A surface crowded with lysine and arginine poses an awkward chemical problem for an antibody. Each of these side chains ends in a positive charge that is costly to take out of water, yet carries that charge on a flexible, greasy stem. The site considered here, on a RelE/ParE family toxin from Bacteroidota (type II toxin-antitoxin system), mixed such residues with leucine, isoleucine and tyrosine along helices and a short connecting loop.

The target sequence: MNVYFSATAIRALDKIYLWYKLQRLTKIGKNKRAAIIKKSKLLKDNPYIGQMEEQLEHLNQDHRYLVEGEHKIIYRIENQNVIITDVFDTRQDPEKMKP

The starting antibody Fv: VH: EVQLVESGGGLVQPGGSLRLSCAASGFSISLYDMDWVRQAPGKGLEWVADVYPYSEYKIYNQRFKGRFTLSVDRSKNTLYLQMNSLRAEDTAVYYCARDTWYGTSADYWGQGTLVTVSS VL: DIQMTQSPSSLSASVGDRVTITCKASQDIRKFLAWYQQKPGKAPKLLIYSASNLQTGVPSRFSGSGSGTDFTLTISSLQPEDFATYYCQQELGFPVTFGQGTKVEIK

Backbone model:
Amino acid sequence: MNVYFSATAIRALDKIYLWYKLQRLTKIGKNKRAAIIKKSKLLKDNPYIGQMEEQLEHLNQDHRYLVEGEHKIIYRIENQNVIITDVFDTRQDPEKMKP
Amino acid sequence: EVQLVESGGGLVQPGGSLRLSCAASGFSISLYDMDWVRQAPGKGLEWVADVYPYSEYKIYNQRFKGRFTLSVDRSKNTLYLQMNSLRAEDTAVYYCARDTWYGTSADYWGQGTLVTVSS
Amino acid sequence: DIQMTQSPSSLSASVGDRVTITCKASQDIRKFLAWYQQKPGKAPKLLIYSASNLQTGVPSRFSGSGSGTDFTLTISSLQPEDFATYYCQQELGFPVTFGQGTKVEIK
């Protein structure tokens, strides 16, 4: 399956990077962003390995997640494509998670 | 194909101003850190400024004491360097460069634009 | 600021020679170091990033090594197109700083 990042997920990745750049830790920020992208690529051949995301269960869209560091990579499968819908910092209020 | 094209260099008197442009093609500048780097004739490389264009967060080399200002026009995919109060020691080729996705080194450079500050 | 010192400032070599250039950082920069090649009138070209990773399209005769403060660029068998000036750059943080350059000339 192809793996796509939503506009929300792209913005989340940019915010992660920017937080490190603002602290003059640019290389570390780029490494963390790359690790999330690398973990997401596992879904290309293994789209169902993620756990069910209970916070979004009410939407009935089969949202799943992978964990990378302090983040959940939130995704669903649509038309035989994996859509990354959010990259969610688990230290935040779960209600801020985007479907 | 990734390309960076600098323009706006030329001859200027001390105390004058110039605005350099860097037009990018083959990629979106919003996705990459972008730098200005200069090289005086026969000398080494000197970093001038960095921007993350998505947020327009900018970092300057303090040697220039606010004389140089970096700006971004994301709709034109273009980076600018405003240089004010120019001095003879600012004579150099000015390069625009794109940082790698994985680091702060630059994998693509323009061909540079020459700025000559002379009476 | 992190100062980068290259050695030697220049060298003369023949085609086929093994060439070694060193770069020393004023503090521990882990493996966050890049090497560039620059020919007269041209922009720098990235050769090596993260101390030892070869940039796409760069010939395998180029290699990088080191960590901490001491780094080396090696050209295993110098070719005519390798006569240029070489710069190192620390990738750790800002301000971005370069070595002063090493000019490799034909003997």

Residues were numbered sequentially along each chain, with no antibody numbering scheme; antibody residues are labelled heavy or light. Every structure and outcome below came from computer prediction, and none from an experiment. Each design was built on the best one so far, called the reference, and compared with it. The starting antibody served as the initial reference, and it could not be placed on the target with any confidence.

The first design combined heavy Y52L and heavy Y57L, replacing CDR-H2 tyrosines whose contacts were unknown. The pair was predicted to be harmful. Leucine keeps some of tyrosine's hydrophobic bulk while giving up the flat ring and hydroxyl, but the new complex was also uncertain, and neither edit could be blamed separately.

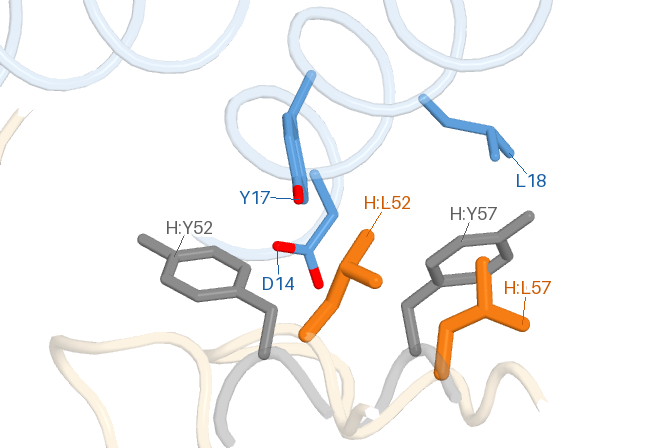
Heavy Y52L and Y57L near target D14, Y17 and L18, with the old binder laid onto the new pose, old side chains in gray, new ones in orange and target residues in blue. In every panel, a dashed line is a polar contact in that particular model; a bond that most other predictions lack is treated as absent in the text.

The next design paired heavy Y52R with light S50Q in CDR-L2, again at positions with no established partners. Computed binding went down. An added arginine might be unwelcome near so much positive charge, although no dependable structure supported that idea and the glutamine could have contributed.

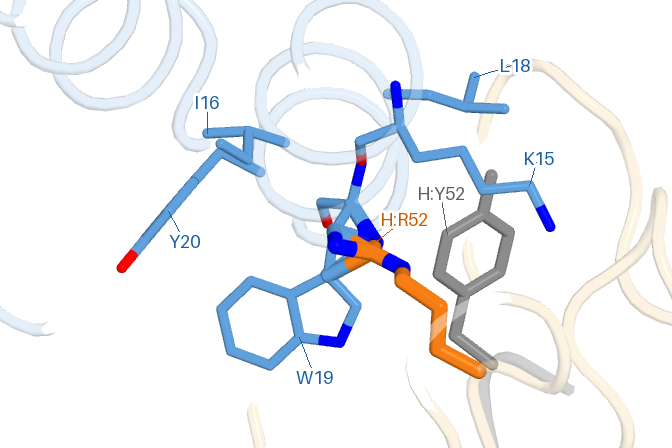
Heavy Y52R with target K15, I16, L18, W19 and Y20, the old binder laid onto the new pose.

Heavy Y52L was then made alone, with the tyrosine's role still unknown. It was predicted to be damaging. The placement remained unresolved, but this comparison isolated the position: leucine was a poorer choice than tyrosine here, which might account for the first design's result as well.

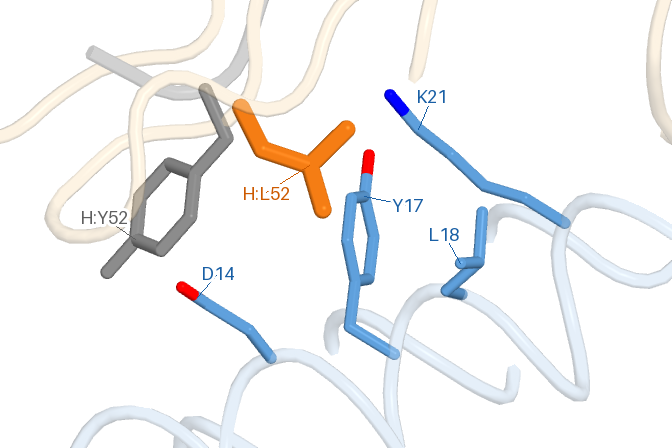
Heavy Y52L with target D14, Y17, L18 and K21, the old binder laid onto the new pose.

Heavy W101E in CDR-H3 and light F32Q in CDR-L1 exchanged unplaced aromatic residues for polar ones. Together they lowered computed binding. No reliable contacts emerged. Perhaps the loss of hydrophobic surface outweighed any attraction between the glutamate and the basic target.

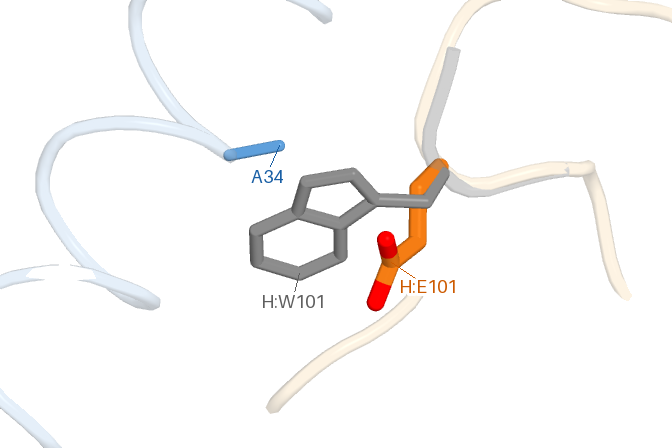
Heavy W101E beside target A34, the old binder laid onto the new pose.

Heavy I59W put a large indole in place of a branched CDR-H2 side chain whose neighbours on the target were undetermined. The edit was predicted to be tolerated, with binding about unchanged. The extra bulk did not settle the complex, and the reference kept its isoleucine.

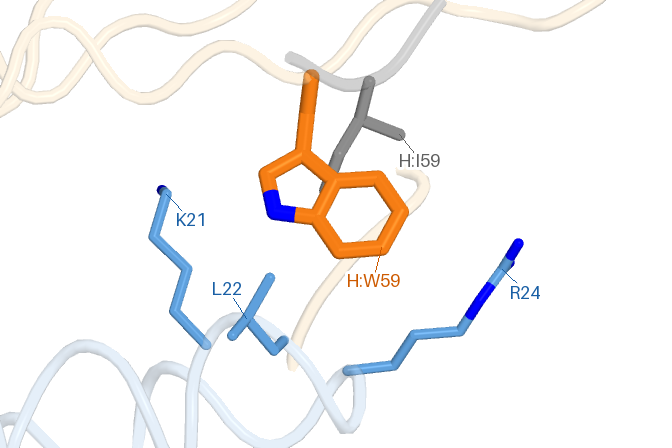
Heavy I59W with target K21, L22 and R24.

Heavy G103T added a side chain to CDR-H3, at a glycine with no known target contact. This was predicted to be harmful. Glycine permits backbone shapes and close approaches that a branched threonine resists, so the loop may have needed that freedom, though the modelled complex was too uncertain to show it.

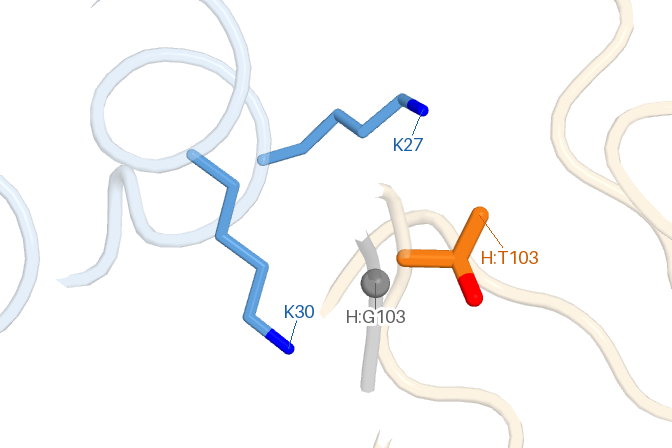
Heavy G103T with target K27 and K30.

Another design joined heavy W101F, which shrank an aromatic side chain, to light G93A, which added a methyl group in CDR-L3. Neither original residue had a trustworthy position on the target. The combination was predicted to be harmless but brought no gain. Its contacts stayed undefined, and it was not carried forward.

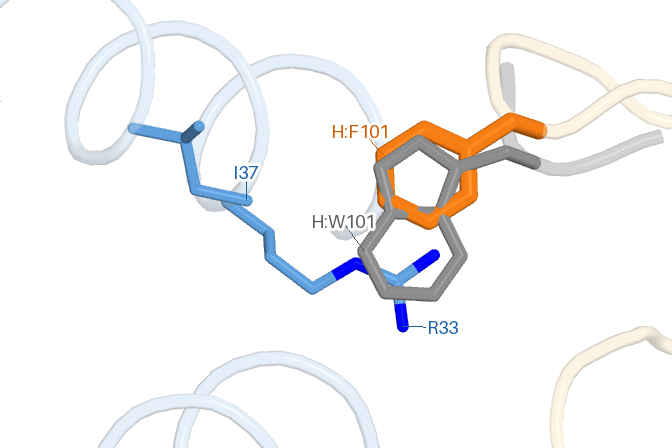
Heavy W101F with target R33 and I37.

Heavy D33W in CDR-H1 came with heavy Y52H, at positions whose partners were still unidentified. Computed binding fell. The design had removed a negative charge and altered a tyrosine already sensitive to replacement. Either could have mattered, and no credible binding geometry was available to decide.

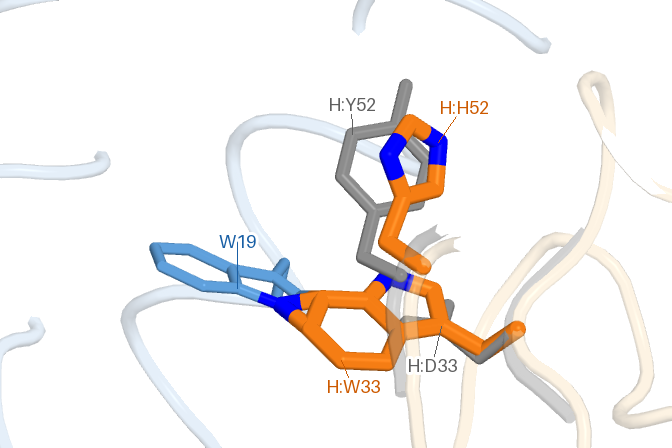
Heavy D33W and Y52H with target W19, the old binder laid onto the new pose.

Heavy D33Y was tried with heavy Y54N, again without a view of what the old residues touched. The pair was predicted to be damaging, and its position on the target stayed doubtful. Both designs that replaced heavy D33 had now lost ground, consistent with a useful acid there, but each had carried a second edit.

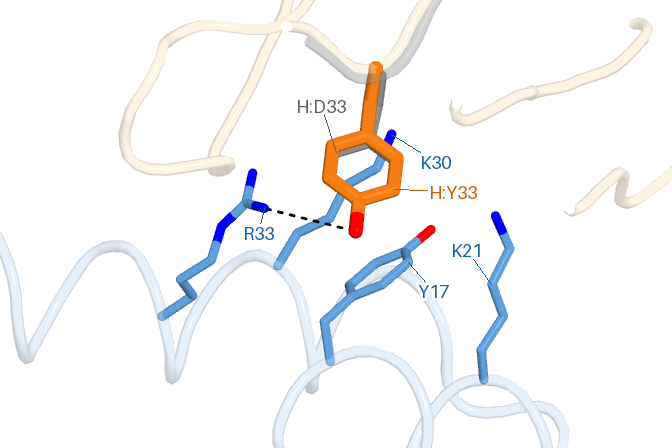
Heavy D33Y with target Y17, K21, K30 and R33, the old binder laid onto the new pose.

Heavy Y102F removed a hydroxyl from one unplaced aromatic ring, while light F32Y added a hydroxyl to another. Computed binding held roughly level. The complex was still ill defined; keeping both rings may simply have changed little. The reference stayed as it was.

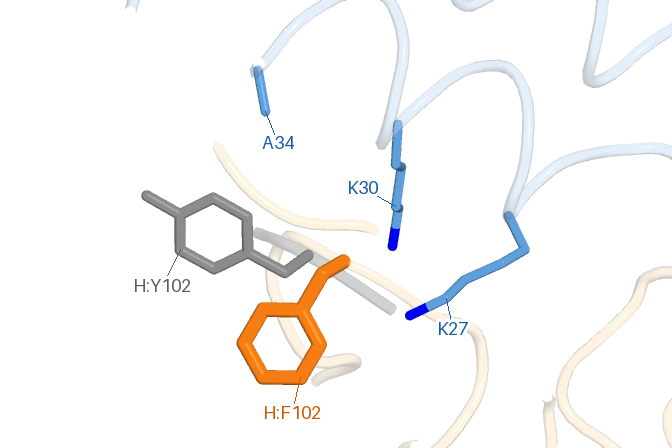
Heavy Y102F with target K27, K30 and A34.

Heavy T104S and light F32L trimmed side chains in CDR-H3 and CDR-L1, neither with assigned contacts. They were predicted to be harmful together, and no clear interface appeared. Light F32 had now lost its ring in two unfavourable designs and kept it in a neutral one, a tentative sign that an aromatic residue suited it.

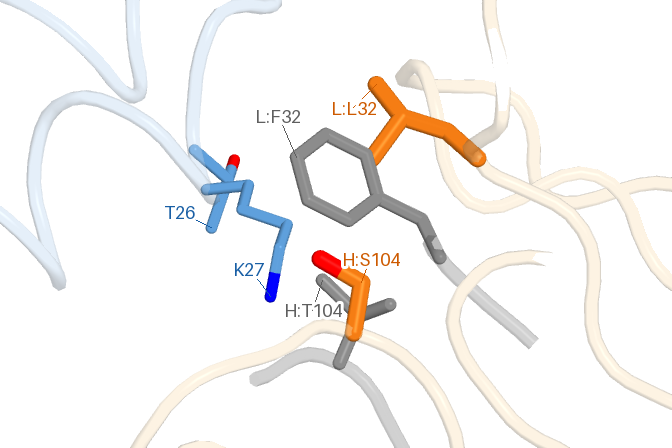
Heavy T104S and light F32L with target T26 and K27.

Heavy Y57L and heavy W101F, each seen before with a different partner, were next combined on the starting antibody, where the tyrosine and tryptophan had no defined contacts. The pair was predicted to be helpful and became the reference.

A confident interface now appeared. Heavy L57 rested against target L18, K21 and L22, while heavy F101 lay against target R33 and I37 and shared a hydrogen bond with R33 involving backbone atoms. Smaller hydrophobic side chains plausibly fitted better among these aliphatic residues and basic stems. Neither edit had been tested alone, so the credit belonged to the pair. The earlier loss with heavy Y57L may have come from its companion, heavy Y52L.

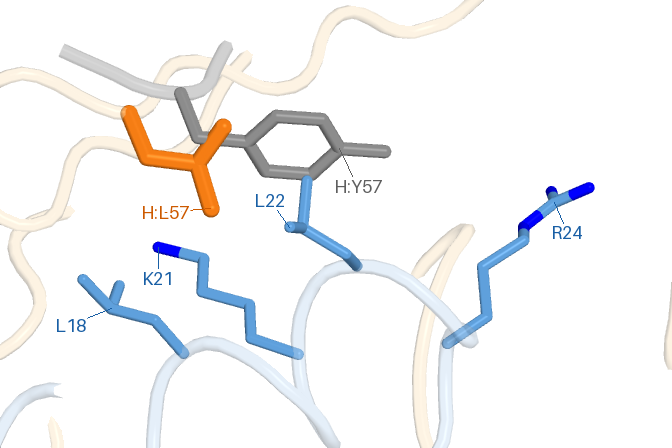
Heavy Y57L with target L18, K21, L22 and R24.

On this reference, heavy Y54L was combined with light G93A. The tyrosine had leaned on target D14, and the glycine had only grazed target R24 and T26. Computed binding went up, and both edits were kept.

Heavy L54 now met target I10, a natural hydrophobic partner, and light A93 packed against target R24. The interface also shifted elsewhere. Heavy D33 gave up its hydrogen bond and packing with target Y17 and its salt bridge to K21, instead pairing with R33 and lying against K30. Heavy L31 reached target I37. The gain may have reflected this broader reseating, and could not be assigned to either edit.

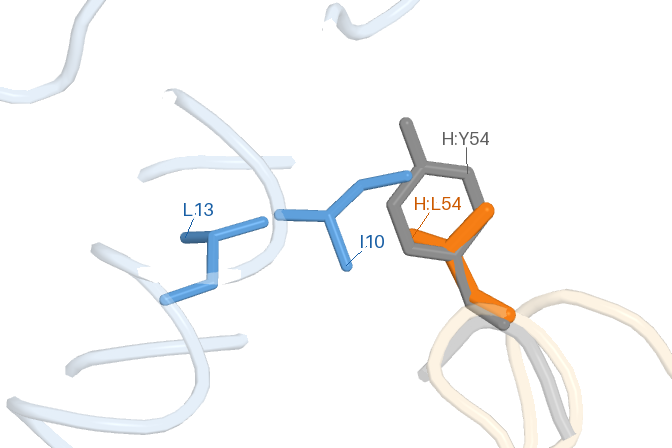
Heavy Y54L with target I10 and L13, the old binder laid onto the new pose.

Light F94S replaced a CDR-L3 phenylalanine that had pressed against target K21 and T26 and had a backbone hydrogen bond with R24. The edit was predicted to be strongly advantageous, and this design became the reference.

Light S94 retained the contacts with target K21 and R24 and added hydrogen bonding to T26, through both backbone and side-chain atoms. A small hydroxyl side chain probably suited the polar groups around the target's loop better than a bulky ring did. The gain came even though target K27 lost its hydrogen bond to light S50 and its packing and salt bridge with light E91. A salt bridge could evidently be given up for a better predicted fit overall.

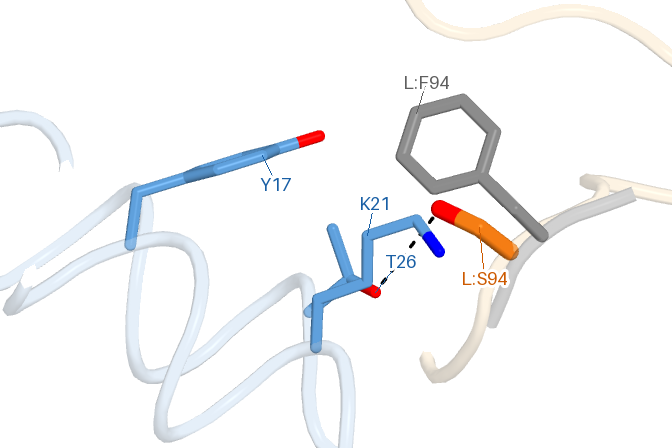
Light F94S with target Y17, K21 and T26.

Heavy Y52L returned, this time with heavy G103D. In the reference, the tyrosine lay against target R33 and the glycine formed a backbone hydrogen bond with target K30. Computed binding went down, and both edits were discarded.

Heavy L52 touched target Y17, K30 and R33, but heavy D103 lacked the glycine's hydrogen bond and merely brushed target K27 and N31. New contacts appeared from heavy D50 to target K30 (a salt bridge), heavy P53 to R33 and heavy L54 to F5. Meanwhile, heavy D33 lost its hold on target K30 and R33, and heavy L31 left I37. The new contacts apparently did not compensate. Either edit could have been responsible, since heavy Y52L and another replacement of heavy G103 had each been unfavourable alone.

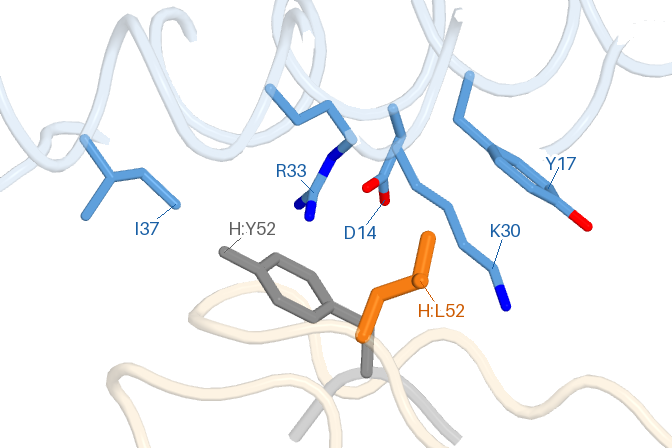
Heavy Y52L with target D14, Y17, K30, R33 and I37.

Heavy I29L in CDR-H1 was paired with heavy Y102D. The isoleucine had no consistent contact with the target, whereas the tyrosine had rested on target N31 and A34. The combination was predicted to be helpful and became the reference.

Heavy L29 likewise made no lasting contact, and heavy D102 formed a backbone hydrogen bond with target K27. An acid might benefit from the surrounding positive charge, but it made no modelled salt bridge, and the leucine could have acted indirectly through loop shape. The contacts did not fully explain the gain.

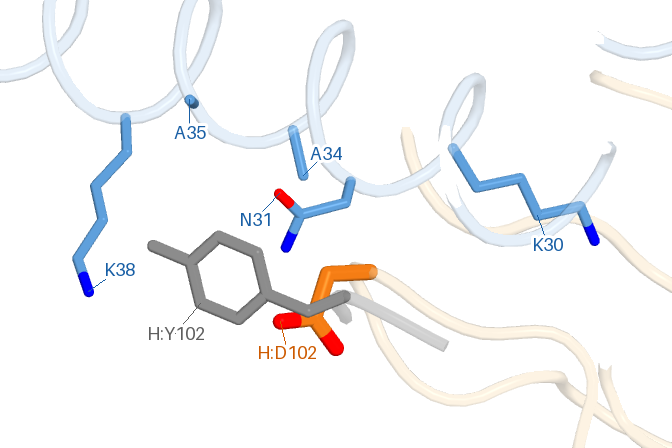
Heavy Y102D with target K30, N31, A34, A35 and K38.

That design was the best overall, with a confident interface and far stronger predicted binding than the start. It carried heavy I29L, Y54L, Y57L, W101F and Y102D, together with light G93A and F94S.

The final sequence: VH: EVQLVESGGGLVQPGGSLRLSCAASGFSLSLYDMDWVRQAPGKGLEWVADVYPLSELKIYNQRFKGRFTLSVDRSKNTLYLQMNSLRAEDTAVYYCARDTFDGTSADYWGQGTLVTVSS VL: DIQMTQSPSSLSASVGDRVTITCKASQDIRKFLAWYQQKPGKAPKLLIYSASNLQTGVPSRFSGSGSGTDFTLTISSLQPEDFATYYCQQELASPVTFGQGTKVEIK

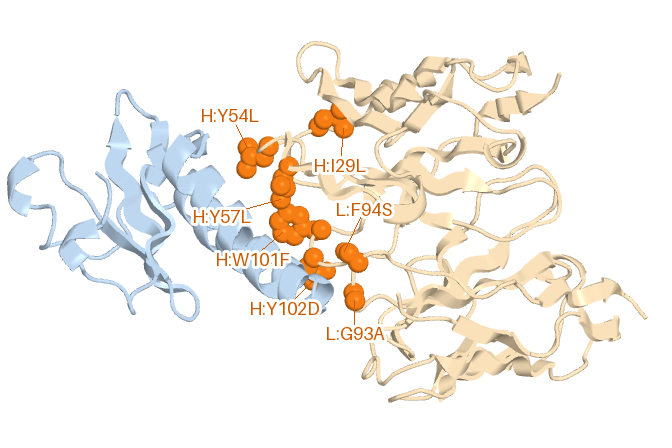
The whole final complex, with the target in pale blue, the binder in pale orange and side chains that differ from the start as orange spheres.

For this target, the predictions favored moderately sized hydrophobic side chains along the helices: heavy L54 on target I10, heavy L57 on D14, Y17 and L18, heavy I59 on Y17 and K21, and heavy L31 and F101 on I37, with F101 also covering A34. They favored acids with specific partners, heavy D33 pairing with target K30 and R33 and heavy D99 with K30. Aromatic rings remained against basic residues, with heavy Y52 on target R33 and light F32 on K27 and I28.

Around target R24 to K27, the predictions favored close backbone hydrogen bonding by light L92, light S94 and heavy D102, with a small alanine at light 93. The clearest single lesson was serine in place of phenylalanine at light 94. The changes to avoid, by the same predictions, were leucine at heavy 52 and a bulkier residue such as threonine at heavy G103, and, less certainly, loss of the acid at heavy D33 or the ring at light F32.